Designing a nanobody against Methylacidiphilum RlpA

The target is RlpA from Methylacidiphilum, a probable endolytic peptidoglycan transglycosylase. The site is built largely of loops, with some strand and helix, and mixes aromatic side chains with charged ones.

Target sequence: MLGGKTSFREELTMFFFYLLFALFPFSYPKKGGTLSPIGMKQRGFASWYAETGHLGKRFVKEHRFTAAHRTLPFGTYVEVQNLKNQKKVLVCIDDRGPFVRGRIIDLSKPAAEKLQMVDAGIVPVELKVVKYSSY

Starting nanobody (VHH, 119 residues): QVQLVESGGGLVQAGGTLKLSCAASGSISGITTMAWYRQAPGKQRELVASISFDGSTIYADSVKGRFTISKDNAENTLYLRMNSLKPEDTAVYYCKAAQYVGSRRYDYWGQGTQVTVSS

Predicted starting complex, target first:
Amino acid sequence: MLGGKTSFREELTMFFFYLLFALFPFSYPKKGGTLSPIGMKQRGFASWYAETGHLGKRFVKEHRFTAAHRTLPFGTYVEVQNLKNQKKVLVCIDDRGPFVRGRIIDLSKPAAEKLQMVDAGIVPVELKVVKYSSY
Amino acid sequence: QVQLVESGGGLVQAGGTLKLSCAASGSISGITTMAWYRQAPGKQRELVASISFDGSTIYADSVKGRFTISKDNAENTLYLRMNSLKPEDTAVYYCKAAQYVGSRRYDYWGQGTQVTVSS
Repeated sequence: MLGGKTSFREELTMFFFYLLFALFPFSYPKKGGTLSPIGMKQRGFASWYAETGHLGKRFVKEHRFTAAHRTLPFGTYVEVQNLKNQKKVLVCIDDRGPFVRGRIIDLSKPAAEKLQMVDAGIVPVELKVVKYSSY
Repeated sequence: QVQLVESGGGLVQAGGTLKLSCAASGSISGITTMAWYRQAPGKQRELVASISFDGSTIYADSVKGRFTISKDNAENTLYLRMNSLKPEDTAVYYCKAAQYVGSRRYDYWGQGTQVTVSS
């Protein structure tokens, strides 16, 4: 059980975000997201996720350095530095979230392992936009 | 819990078209992104395309311009329209969903559907 128990307030926050998107359809371009300049930095907290659910164990050995971010376009490469130990990992944004105040990125488990943050669960990080995919 | 069931795979000649479907059911609230992955024998699993609730998409270079991902939110069904199929597209195609329940994120996978493209 990673990241501890989900609080009632956090569940309501996720529900309200989801409800807002359902009630106010957005006319996003297919590419999506908000471009930021290469080299742009952002500080906040990172957490990580493991594959869970009934069928997720089929791919437990899959190795990918990916992350979820609220606004960066899919295909953006971001360097993530753990500010507690200065370790770095390069990740590709392929999902949206997290939707929790103070958290700016959720990392795949392999990326969290590279940052040596799995046991801590949540660490302060600095993100740096490195490049956008050529898509 | 989320259940994903893929369908629409089959045998097709090169240059042909297929449309894959993935029906999502169960406790589907909080699904933020759905995706298609594929795995050919002896190869690592690779992302084919993904789509998020905000309409954001990504495509693998090898399928850009030939494949189109879409989602019917009313039916909670993910689609992959595959045009101009090539023998190298032959693989088992898997549906994936990412879900947030509160602060926790869960990934779910379907059982896969075989696509075979003959010369």

Every structure and binding effect described here is computed rather than measured. Numbering runs sequentially along each chain and follows no antibody scheme. Each variant is compared with the current lead, initially the starting nanobody.

1. D107N removes a charge in CDR3, where the aspartate lies against the equally negative target E51. The model suggests that this leaves affinity much higher than before, and the variant becomes the current lead. The pose shifts: N107 rests against target Y49 and E51, and its backbone hydrogen-bonds to the backbone of target A50 and T52. Binder K96 gains a salt bridge to target D95, while binder D54 loses its own to target R96. Relieving the repulsion probably lets the two backbones draw together.

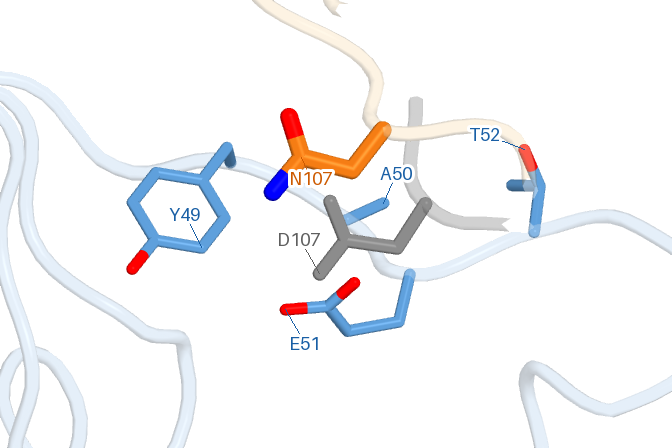
D107N beside target Y49, A50, E51 and T52, with the old side chain gray, the new one orange and target residues blue. Only one of the repeated predictions is pictured each time, with dashes for its possible hydrogen bonds; only those that persist from model to model count as bonds in the text.

2. S103D adds a charge to CDR3, at a serine whose backbone hydrogen-bonds to target R103. Honestly, the prediction looks like a wash, and the serine stays. The aspartate keeps the backbone bond but forms no salt bridge, so the side chain seems to contribute little.

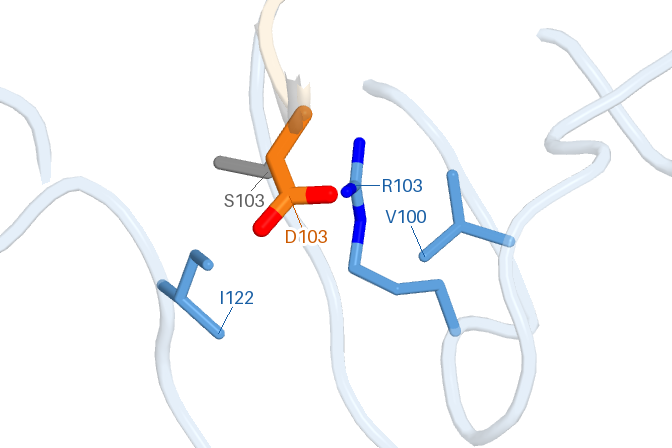
S103D with target V100, R103 and I122.

3. Y100M replaces the CDR3 tyrosine that lies along target P98, F99 and V100 and hydrogen-bonds to target D106. Here the replacement sharply lowers predicted binding and is dropped. Methionine finds no stable contact, and binder F53 loses its hold on target F99. A flexible chain apparently cannot stand in for a flat ring with a polar tip.

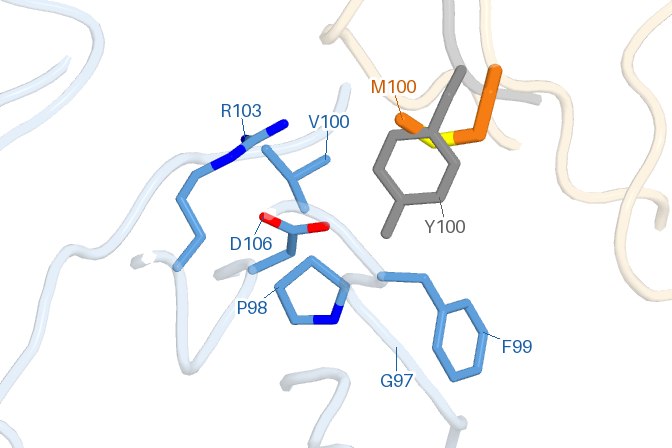
Y100M with target P98, F99, V100 and D106.

4. N107F puts an aromatic ring where the CDR3 asparagine meets target Y49 and E51 and pairs through its backbone with target A50 and T52. The modeled complex suggests that binding loosens greatly, so N107 stays. Phenylalanine still touches Y49 and E51, but the pose shifts and the backbone pairing disappears. Removing the charge is evidently not enough, and the ring is probably too bulky for a close approach.

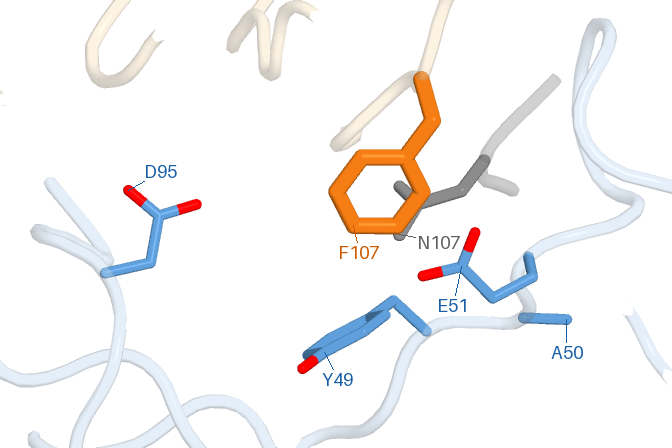
N107F with target Y49, A50, E51 and D95.

5. I58Y changes a CDR2 isoleucine that touches target G32 and F74. Swap in tyrosine and the nanobody is predicted to bind more strongly, making this the current lead. Y58 keeps the F74 contact and gives up G32. Elsewhere, binder T33 and R105 settle against target D95, and binder S103 against target V100. The gain may come from pairing aromatic rings, from those adjustments, or both.

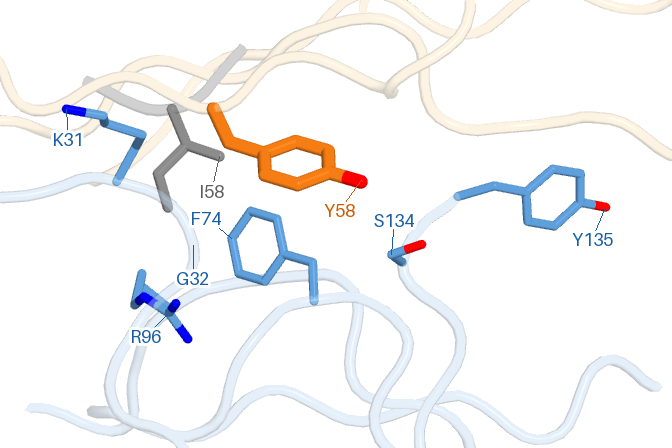
I58Y with target G32, F74, R96 and Y135.

6. Y108D puts an acid in place of the CDR3 tyrosine resting on target T52. Following the replacement, the complex shows essentially unchanged predicted binding, and the current lead stands. Aspartate hydrogen-bonds to T52, while binder N107 loses contact with target E51. The gains and losses may simply cancel.

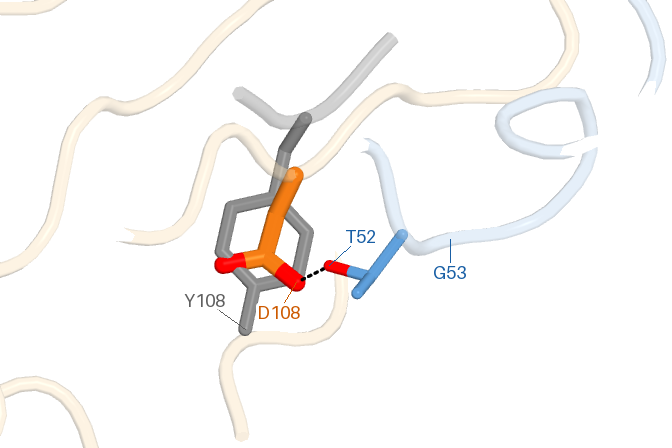
Y108D with target T52 and G53.

7. Y58L returns an aliphatic side chain to CDR2, where the tyrosine sits against target F74. The model puts affinity far lower than before, so Y58 is kept. Leucine touches target G32 and F74, much as isoleucine did, and binder T33 no longer lies against target D95. Contacts are gained elsewhere too, so they do not explain the size of the drop, but tyrosine's advantage over both aliphatic residues suggests that F74 prefers an aromatic partner.

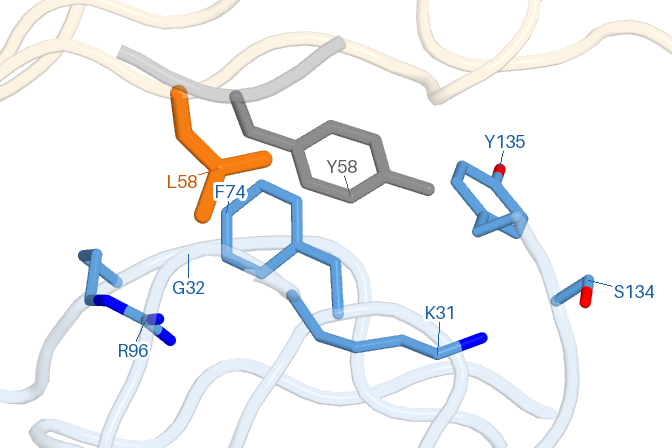
Y58L with target K31, G32 and F74.

8. S50N lengthens a CDR2 serine that only grazes target F74 and D95. In the model this looks like an improvement, and it becomes the current lead. Asparagine lies against F74 and hydrogen-bonds to D95, although binder R105 loses some packing with D95. The amide probably spans a gap that serine is too short to fill.

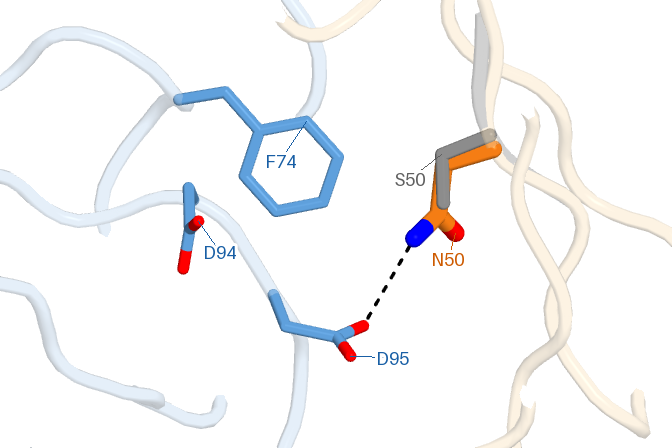
S50N with target F74, D94 and D95.

9. Y108W enlarges the CDR3 ring that leans on target T52. Here predicted binding holds steady, and the replacement is not adopted. Tryptophan covers target G53 as well as T52, but the extra surface seems to be worth little.

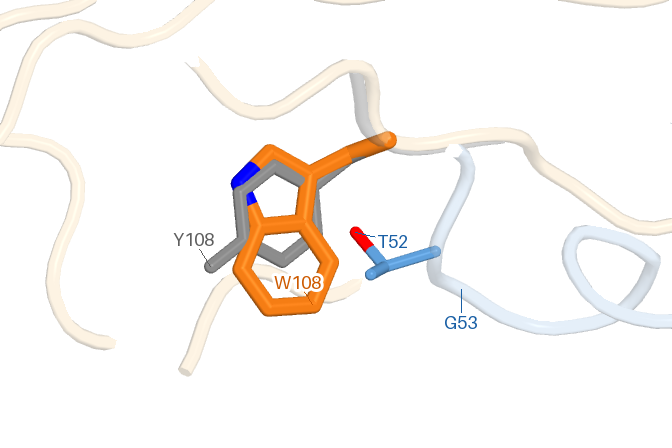
Y108W with target T52 and G53.

10. Y108R exchanges the same tyrosine, and its packing against target T52, for a positive side chain. The modeled complex suggests no real change in binding versus the current lead, which stays. Arginine hydrogen-bonds to T52, as aspartate did, implying that charge matters little here.

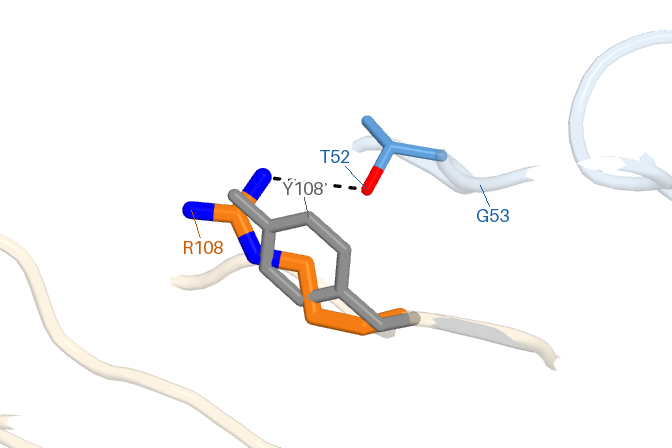
Y108R with target T52 and G53.

11. Y108F removes only the hydroxyl from the ring beside target T52. Swap it in and the nanobody is expected to bind much like the current lead, so tyrosine remains. Phenylalanine makes the same contact, and the hydroxyl appears dispensable.

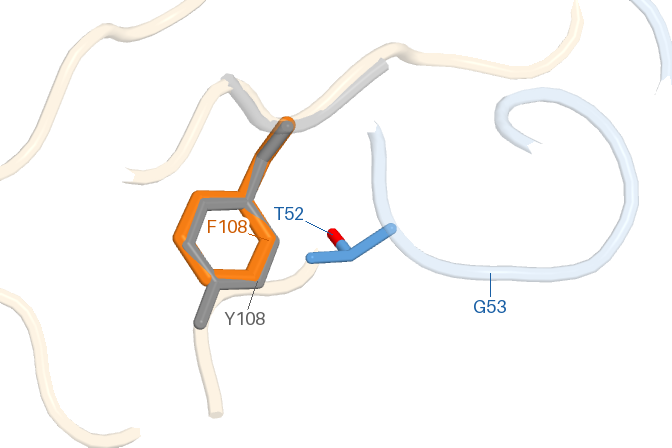
Y108F with target T52 and G53.

12. Y108S trades the whole ring against target T52 for a small polar side chain. Following this replacement, computed binding is about the same, and the current lead is retained. Serine hydrogen-bonds to T52, as does binder Q1, while binder N107 lets go of target E51. Size seems to matter no more than charge at this position.

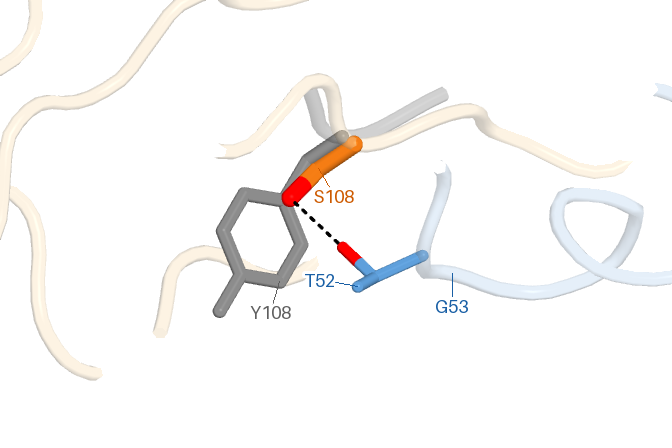
Y108S with target T52 and G53.

13. F53W enlarges the CDR2 phenylalanine that meets target F99. The model leaves affinity about where it was, and F53 stays. Tryptophan meets the same partner, so the smaller ring probably already supplies the useful contact.

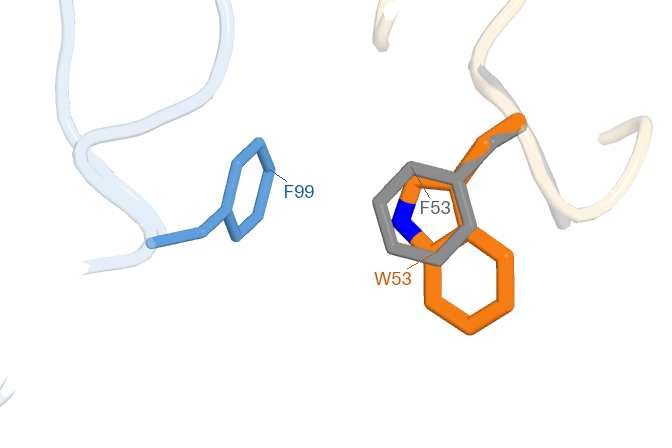
F53W with target F99.

14. T33K places a long, positive side chain in CDR1, where threonine hydrogen-bonds to target D95. The prediction looks like a large step backward, and the variant is set aside. Lysine does form a salt bridge with D95, but binder T32, Y37 and N50 lose their contacts with target F99, D94 and F74, respectively. Making room for it probably costs more than the charge pair returns.

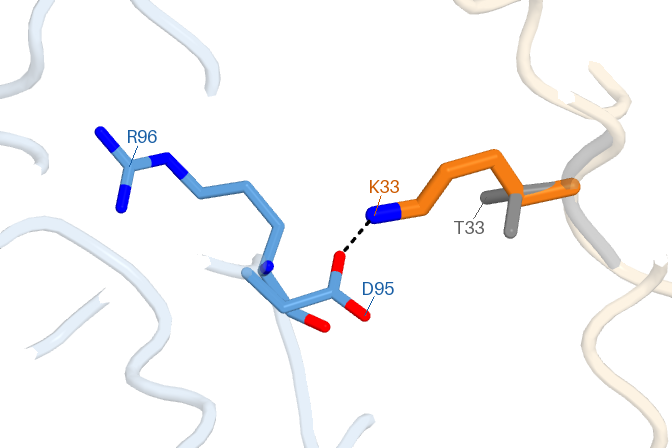
T33K with target D95 and R96, the old binder superimposed on the new pose.

15. Y100W puts a larger ring where the CDR3 tyrosine lines target P98, F99 and V100 and bonds to target D106. Here predicted binding falls steeply, so Y100 stays. Tryptophan contacts target G97, P98, F99 and D106, but its hydrogen bond goes to the backbone of target R96. The pose shifts, separating binder Y37 from target D94 and breaking the salt bridge from binder R45 to target E62. The indole seems to fit only at the framework's expense.

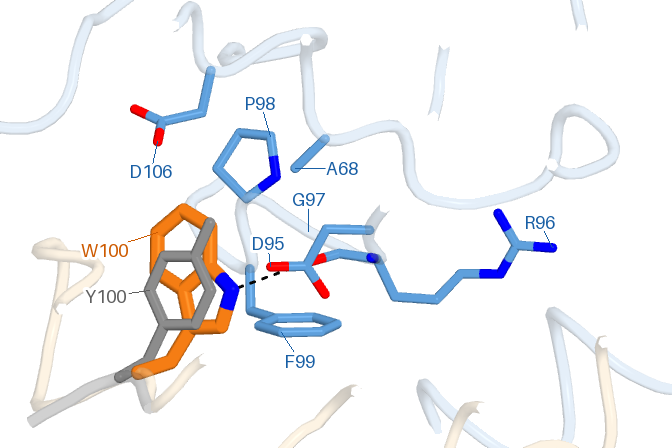
Y100W with target R96, G97, P98, F99 and D106, the old binder superimposed on the new pose.

16. Y100R substitutes a positive side chain for that tyrosine, with its loop packing and hydrogen bond to target D106. The modeled complex suggests much looser binding, and the current lead stands. Arginine ends up near the positive target R103, and binder N50 loses its bond to target D95. Repulsion probably compounds the loss of the tyrosine's fit, which methionine and tryptophan also fail to reproduce.

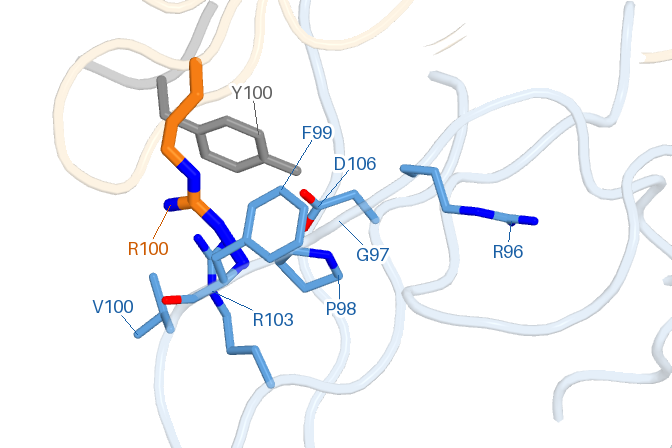
Y100R with target P98, F99, V100, R103 and D106.

The best design overall carries S50N, I58Y and D107N. It is predicted to bind far better than the starting nanobody, and its interface is modeled with confidence.

Final sequence: QVQLVESGGGLVQAGGTLKLSCAASGSISGITTMAWYRQAPGKQRELVANISFDGSTYYADSVKGRFTISKDNAENTLYLRMNSLKPEDTAVYYCKAAQYVGSRRYNYWGQGTQVTVSS

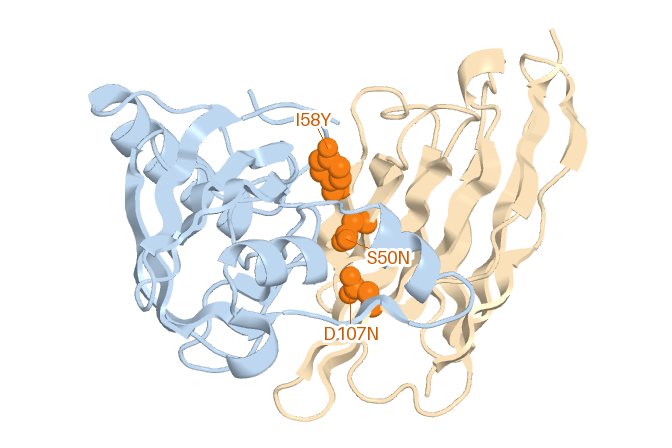
The final complex, with the target pale blue, the binder pale orange and the side chains from S50N, I58Y and D107N as orange spheres.

The predictions favor a binder whose CDR3 pairs with the target backbone at A50 and T52, helped by a compact, neutral asparagine at binder position 107. They also favor tyrosine at binder position 100, the only residue tried that both lines target P98 to V100 and hydrogen-bonds to target D106. In CDR2, aromatic Y58 and the amide of N50 suit target F74. Target D95 takes hydrogen bonds from binder T33 and N50 and salt bridges from binder K96 and R105. Framework R45, Y94 and W109 gather around target F59, though no variant tests them.

The replacements to avoid, on these predictions, are an acid or a bulky ring at binder position 107, a branched aliphatic residue at 58, lysine at 33, and methionine, tryptophan or arginine at 100. Binder position 108 accepts every side chain tried, and neither a larger ring at 53 nor an acid at 103 brings a predicted gain.